The target is the bacterial large ribosomal subunit protein uL23.

Target sequence: MSLYTIIKRPVVTEKSQRLELEGVYTVVVSPESTKVDVRTAFERLYGVQVEKVNMITTREKFRNSKHGVQVKRKSRLKALVTLKKGQRIADLQKVTIKD

Starting binder sequence: SAHYVKELTKRLVEEEGMDEDDAKDKALPLNFMFSLHKMVVRQLKQLLELAKDGSLSPEERRQVEAQIRHYQSVMREFEDLRPGLEKYLQ

Here is the predicted structure of the unmutated complex.
Amino acid sequence: MSLYTIIKRPVVTEKSQRLELEGVYTVVVSPESTKVDVRTAFERLYGVQVEKVNMITTREKFRNSKHGVQVKRKSRLKALVTLKKGQRIADLQKVTIKD
Amino acid sequence: SAHYVKELTKRLVEEEGMDEDDAKDKALPLNFMFSLHKMVVRQLKQLLELAKDGSLSPEERRQVEAQIRHYQSVMREFEDLRPGLEKYLQ
């Protein structure tokens, strides 16, 4: 599995942002990913040292759409990546958008 | 970028008949992958410029050169994927 396909996207919620203050980063990962895959991806992409990785399978609850219709549930594999003390990533998806 | 995600989502819906939510679920990871590539390219460019600085200590030079090799390796992994991604780069 390629380094670039392991992390699908950051999770951006109030909780995930609070965890980042403690050096814990939350990302959606490929369903075939292992803890080792995720650790390797973080260390190689961001140049950080990872303390531990916790894998979490989440089952989205049914949500009402804006039309009141029940939306299909989606399972997602997430990783909580704890960096070693003193390690930080400024922004998991910070990209120079300007040409 | 937000513009790129919107345009790719639209293309996936219109050209491949994909449900909009499924199209977003494909477009968002692709945008993130391209964003990571841009970050890696920027890091490598900065390291190559730093390597031109004659004032680096021997230890600093060793570290910079190791990081250059590292990000060159990461870039090569993206290049291995590029043939399968070309239609999304346009």
């Amino acid at each position: 599995m390629s380094l670039y396909t392991i992390i699908k996207r950051p999770v951006v919620t109030e909780k995930s942002q609070r965890l980042e203050l403690e050096g814990v980063y939350t990302v959606v990962v490929s369903p075939e990913s292992t803890k080792v895959d995720v650790r390797t991806a973080f260390e190689r992409l961001y140049g950080v040292q990872v303390e531990k990785v916790n894998m979490i399978t989440t089952r989205e609850k049914f949500r009402n759409s804006k039309h009141g219709v029940q939306v299909k549930r989606k399972s997602r594999l997430k990783a909580l990546v704890t960096l070693k003390k003193g390690q930080r990533i400024a922004d998991l998806q910070k990209v120079t958008i300007k040409d | 970028s937000a513009h790129y995600v919107k345009e790719l989502t639209k293309r996936l819906v219109e050209e491949e008949g994909m449900d909009e939510d499924d199209a977003k679920d494909k477009a968002l990871p692709l945008n993130f992958m391209f964003s990571l590539h841009k970050m890696v390219v920027r890091q490598l460019k900065q390291l190559l410029e730093l390597a031109k600085d004659g004032s680096l200590s021997p230890e600093e030079r060793r570290q910079v050169e190791a990081q250059i090799r590292h990000y060159q390796s990461v870039m090569r992994e993206f290049e291995d994927l590029r043939p399968g991604l070309e239609k999304y780069l346009q």

All structures and binding changes reported here are computed predictions, not measurements.

The first variant, P29S+F78Y, leaves predicted binding essentially unchanged from the starting design. In binder helix 2, Pro29 rests against target Lys8, whereas Ser29 hydrogen-bonds to target Arg9, and binder Asp25 gains salt bridges to both basic residues. In helix 3, Tyr78 keeps the contact that Phe78 makes with target Tyr4, as suits a swap between similar rings. The added polar contacts bring no net gain, and the starting design remains the template, the best design so far, on which each variant is built and against which it is judged.

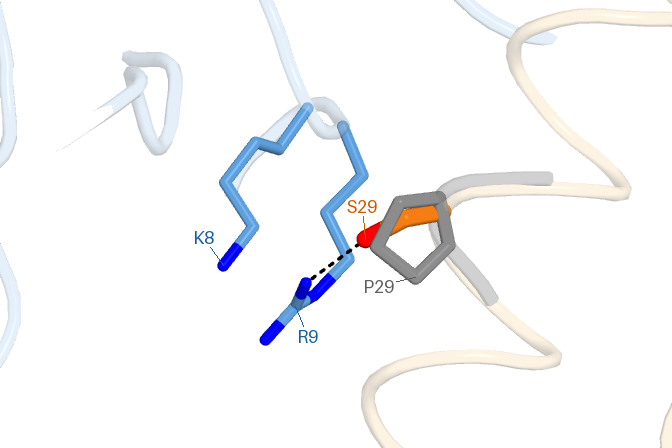
P29S beside target Lys8 and Arg9, with the old side chain in gray, the new one in orange and target residues in blue. Here and below, any dashes link polar atoms that lie close in one sampled model; a bond that most other predictions lack is treated as absent in the text.

A27K+H37Y is predicted to weaken binding severely. Both positions lie in helix 2, where Ala27 has no persistent target contact and His37 only grazes target Tyr4. The variant cannot be placed reliably on the target, so contacts do not explain the loss. The larger side chains may disturb the binder's own packing, but that is conjecture. Neither mutation is kept.

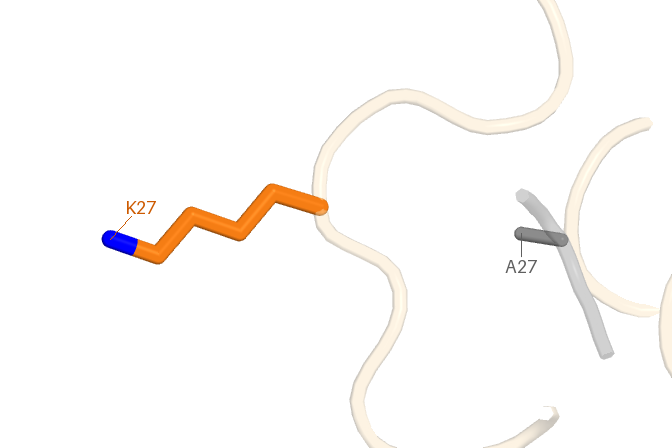
A27K, with the variant laid onto the template's pose and no target residue near enough to be drawn.

With S1P+D22A, predicted affinity falls. At the binder's N-terminus, Ser1 has no lasting target contact and Pro1 merely brushes target Ile97. In helix 2, Asp22 forms a salt bridge with target Lys74 that the uncharged Ala22 cannot replace, and binder Phe32 also trades target Gln93 for Val95. The missing charge pair is the likeliest cause, although it is not tested alone. The template is unchanged.

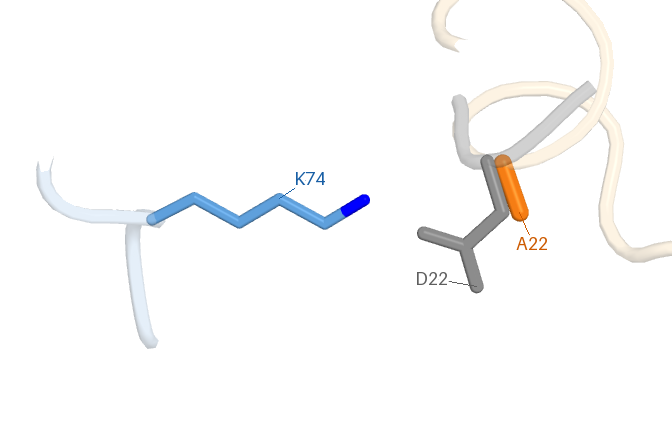
D22A and target Lys74.

P29N+L36A outperforms the template in silico. Asn29 retains the contact with target Lys8 and adds a hydrogen bond to target Arg9, which its amide can accept and proline's side chain cannot. Further along helix 2, Leu36 lies against target Tyr4, Leu45 and Tyr46, while the smaller Ala36 makes only glancing contact with target Tyr4, Gln93 and Val95.

The binder also changes pose. Its Phe32 moves from target Ile7 to Leu45, its Asp25 from target Lys74 to Arg9, and its His70 gains target Ile97 while losing its packing against Arg44. Less bulk at position 36 may let the helix settle differently, but the two contributions cannot be separated. This variant becomes the template.

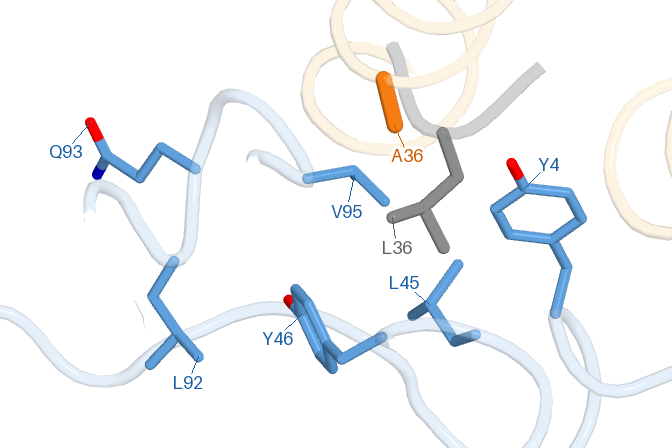
L36A among target Tyr4, Leu45, Tyr46, Leu92, Gln93 and Val95.

Predicted binding is weaker for M39F+L81F. In helix 2, Met39 contacts target Lys94, whereas Phe39 meets Val95. In helix 3, Phe81 keeps the contacts of Leu81 with target Ser2 and Tyr4 and also reaches Thr5. Elsewhere, binder His70 and Tyr71 both lose target Ile97, and binder Phe32 gives up target Gln93 for Ile7 and Val95. The two rigid rings may gain their contacts at the expense of the surrounding fit, and both are discarded.

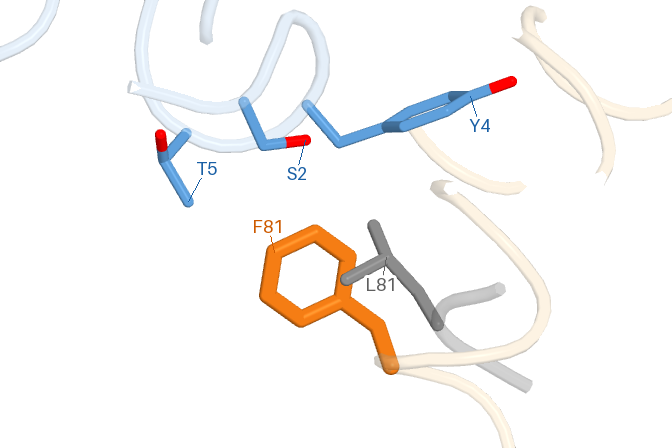
L81F beside target Ser2, Tyr4 and Thr5.

F32W+A36L has a strongly negative predicted effect. Binder Phe32 sits among target Arg9, Pro10, Leu45 and Gln93. The larger Trp32 keeps Arg9 and Pro10 but otherwise spreads across target Lys8, Leu92, Val95 and Thr96, while the restored Leu36 returns to target Tyr4 and Leu45. The pose shifts, and the binder loses its contacts with target Lys94 and Ile97. Enlarging two residues a helical turn apart plausibly crowds this face, even though each touches more of the target. The template stands.

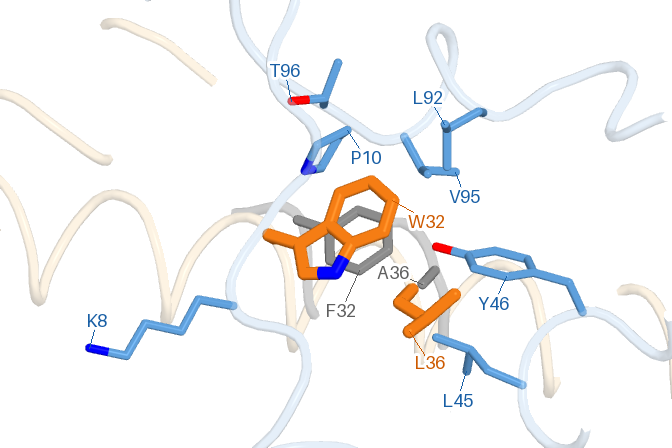
F32W+A36L with target Lys8, Pro10, Leu45, Tyr46, Leu92, Val95 and Thr96.

D22A+F32Q underperforms in silico by a wide margin. Ala22 again forfeits the salt bridge to target Lys74. Gln32 lies along target Ile7, Lys8 and Arg9 and hydrogen-bonds to Tyr46, but lacks the phenyl ring's contacts with Pro10, Leu45 and Gln93. In the altered pose, binder Asn29 also loses its hydrogen bond to target Arg9. A polar amide is probably a poor substitute in this largely nonpolar site, though D22A may share responsibility. Neither mutation is carried forward.

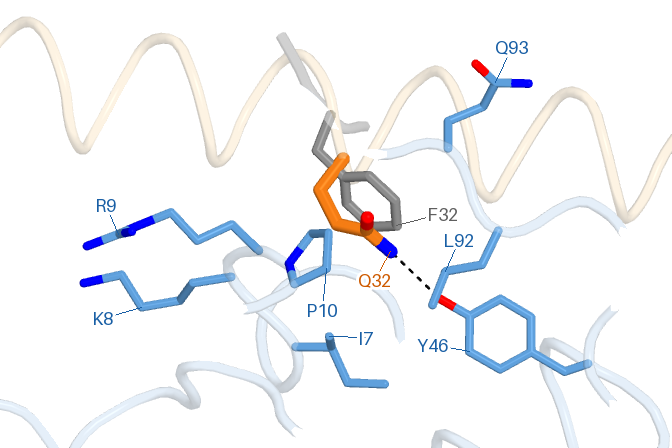
F32Q with target Ile7, Lys8, Arg9, Pro10, Tyr46, Leu92 and Gln93.

For M39V+F78Q, predicted affinity falls sharply. In the template, binder Met39 reaches target Lys94 and binder Phe78 makes only light contact with target Tyr4. No dependable bound arrangement emerges for the variant, so the cause is uncertain. Valine is shorter than methionine and less suited to a helix, and glutamine removes a ring that may also support the binder's core. The template is retained.

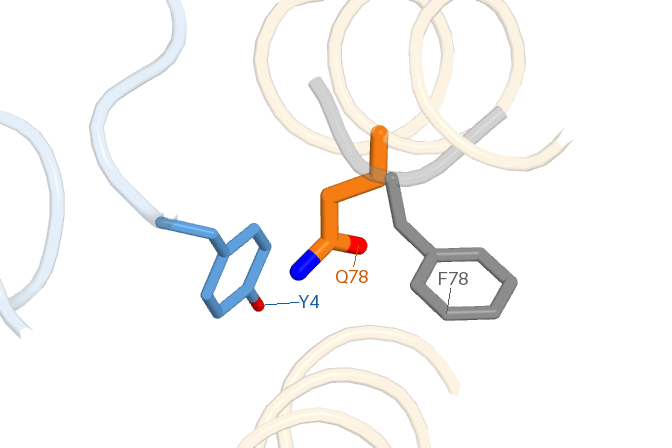
F78Q near target Tyr4, with the variant laid onto the template's pose.

Predicted binding is much weaker with F32Y+Y71L. Tyr32 keeps target Arg9 and Pro10, adds Ile7, Lys8 and Val95, and hydrogen-bonds to Tyr46, but loses Leu45 and Gln93. In helix 3, Leu71 abandons the contact of Tyr71 with target Ile97. The binder shifts, and its Met39 and His70 let go of target Lys94 and Ile97, respectively. As with Gln32, a hydrogen bond to target Tyr46 accompanies a worse result, which suggests that it does not make up for the lost packing. Both mutations are dropped.

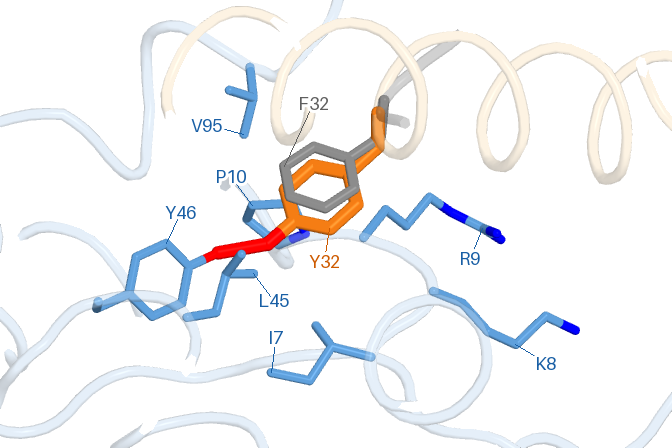
F32Y with target Ile7, Lys8, Arg9, Pro10, Leu45, Tyr46 and Val95.

N29E+V40M is predicted to weaken binding greatly. Glu29 lies against target Lys8 and Arg9, yet neither keeps the hydrogen bond of Asn29 nor forms a salt bridge. At position 40 in helix 2, valine contacts target Val95, whereas the longer methionine reaches target Tyr4 and Leu45. Binder Asp22, Met39 and His70 lose target Lys74, Lys94 and Ile97, respectively. The longer side chains may unsettle the fit along the helix, and the variant is set aside.

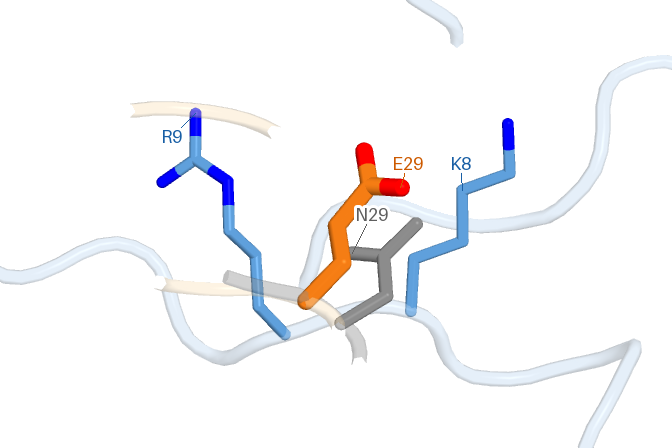
N29E beside target Lys8 and Arg9.

The predicted effect of A2P+H70N is positive. Position 2, at the start of helix 1, stays clear of the target as either residue. In helix 3, His70 hydrogen-bonds to the backbone of target Arg44 and Leu45 and contacts Tyr46 and Ile97. The smaller Asn70 keeps the backbone bond to Arg44 and nestles against that residue.

The pose adjusts so that binder Tyr71 leaves target Ile97 and takes over the backbone hydrogen bond to target Leu45. Binder Met39 moves from target Lys94 to Leu45, and binder Val74 from target Leu45 to Leu3. Its location makes H70N the more plausible contributor, though an indirect effect of Pro2 is not excluded. Both mutations enter the new template.

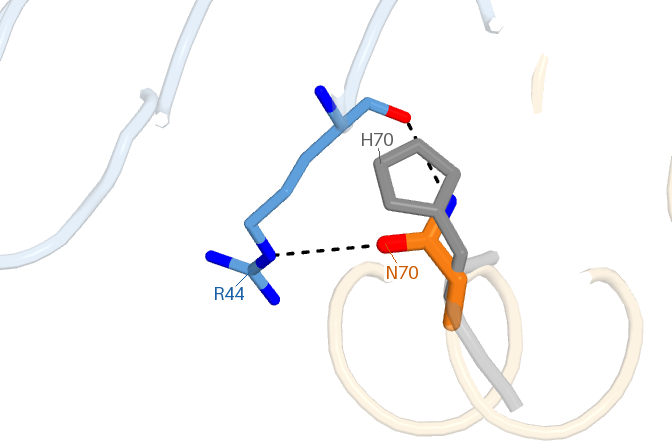
H70N and target Arg44, with the previous binder laid onto the new pose.

Predicted affinity drops steeply for N29L+L81D. Leu29 still touches target Lys8 but has no polar group to bond with Arg9. Asp81 exchanges the nonpolar contact of Leu81 with target Tyr4 for a hydrogen bond to target Ser2, while binder Glu77 loses its own bond to that serine. Each mutation appears to put the wrong polarity at its site, and the template is kept.

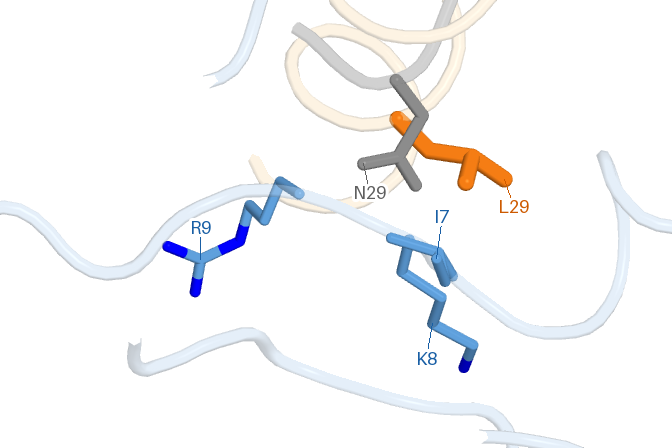
N29L beside target Ile7, Lys8 and Arg9.

N29D+F78E also underperforms badly in silico. Asp29 forms salt bridges with target Lys8 and Arg9 in place of the asparagine's hydrogen bond, and Glu78 still contacts target Tyr4, as Phe78 does. These contacts alone do not account for the decline. Partly burying a carboxylate at position 78 could be costly, which would fit the tolerance of tyrosine there and the poor result with glutamine. A penalty from Asp29 is also possible, and neither mutation is adopted.

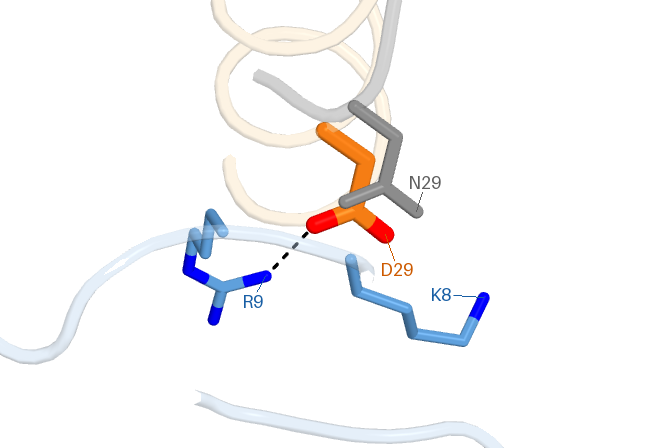
N29D beside target Lys8 and Arg9.

S35V+E77I is predicted to weaken binding. In helix 2, Ser35 only skims target Gln93, whereas Val35 sits against target Val95. In helix 3, Glu77 hydrogen-bonds to target Ser2 and the Leu3 backbone and forms a salt bridge with target Arg44. Ile77 replaces all of this with a contact to target Tyr4, which binder Val74 in turn loses. The new nonpolar contacts apparently do not repay the loss of this polar network, so the template stays.

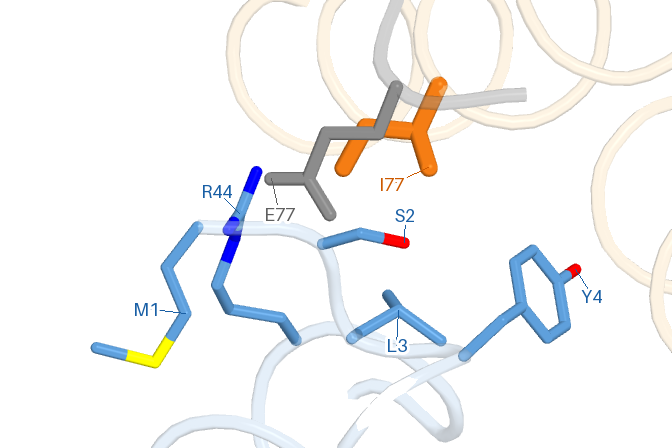
E77I with target Met1, Ser2, Leu3, Tyr4 and Arg44.

With L28E+E77H, predicted binding is far weaker. Glu28 in helix 2 keeps the contact of Leu28 with target Arg9 and adds a salt bridge to it, but binder Asn29 loses its hydrogen bond to the same arginine. His77 makes only marginal contact with target Ser2, Leu3, Tyr4 and Arg44. Together with the Ile77 result, this points to a need for the carboxylate at position 77, although competition for target Arg9 may add to the cost. The variant is rejected.

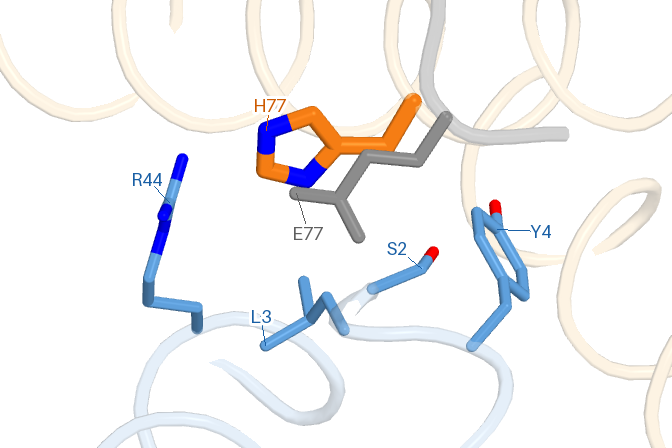
E77H with target Ser2, Leu3, Tyr4 and Arg44.

F32L+L81V produces a large fall in predicted affinity. Leu32 keeps target Arg9 and Pro10 but meets Ile7 instead of Leu45. The shorter Val81 scarcely reaches target Ser2 and Tyr4, weakening the contact that Leu81 makes with the latter. Binder Met39 and Tyr71 also lose target Leu45, and the hydrogen bond from binder Asn29 moves from target Arg9 to the Lys8 backbone. Hydrophobic character evidently does not suffice without the right shape, and neither mutation is kept.

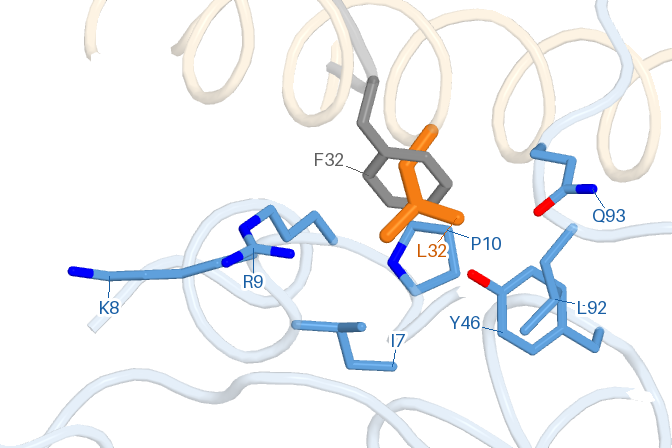
F32L with target Ile7, Lys8, Arg9, Pro10, Tyr46, Leu92 and Gln93.

The best design overall carries A2P+P29N+L36A+H70N. Its predicted binding is much stronger than that of the starting design, and its interface is modelled with confidence.

Final binder sequence: SPHYVKELTKRLVEEEGMDEDDAKDKALNLNFMFSAHKMVVRQLKQLLELAKDGSLSPEERRQVEAQIRNYQSVMREFEDLRPGLEKYLQ

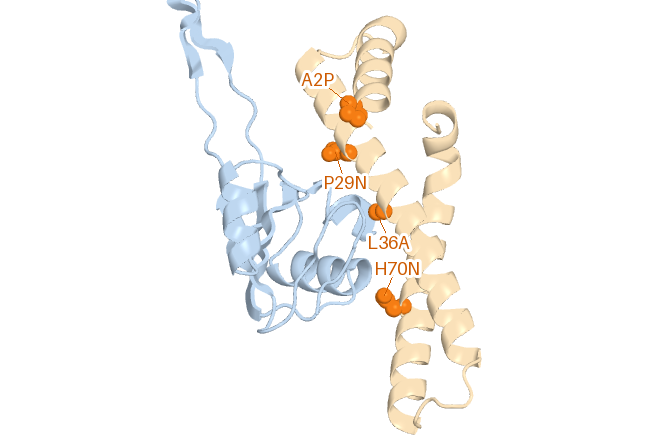
The final complex, with the target in pale blue, the binder in pale orange and the side chains that differ from the start as orange spheres.

The predictions favor a binder that holds this target with helices 2 and 3, although the paired mutations leave each individual preference an inference. On helix 2, Asp22 pairs with target Lys74, Asp25 with target Arg9 and Arg76, and the neutral amide of Asn29 bonds to target Arg9 beside the nonpolar Leu28. Phe32 spans target Arg9, Pro10 and Leu45, and every replacement tried loses the Leu45 contact and belongs to a variant with much weaker predicted binding. A small Ala36 and a flexible Met39 complete the packing around target Leu45.

On helix 3, the predictions favor Asn70 and Tyr71 as hydrogen-bond partners for the backbone of target Arg44 and Leu45, with Ser73 also bonding to Arg44. Position 77 appears to need a carboxylate that links target Ser2, Leu3 and Arg44. Target Tyr4 is best met by nonpolar side chains: Met33 from helix 2, Val74, an aromatic ring at 78 and leucine at 81. The predictions disfavor removing the acids at 22 and 77, adding bulk at 32, 36, 39 and 40, placing strongly polar side chains at 78 or 81, and crowding further acids around target Arg9 at 28 or 29.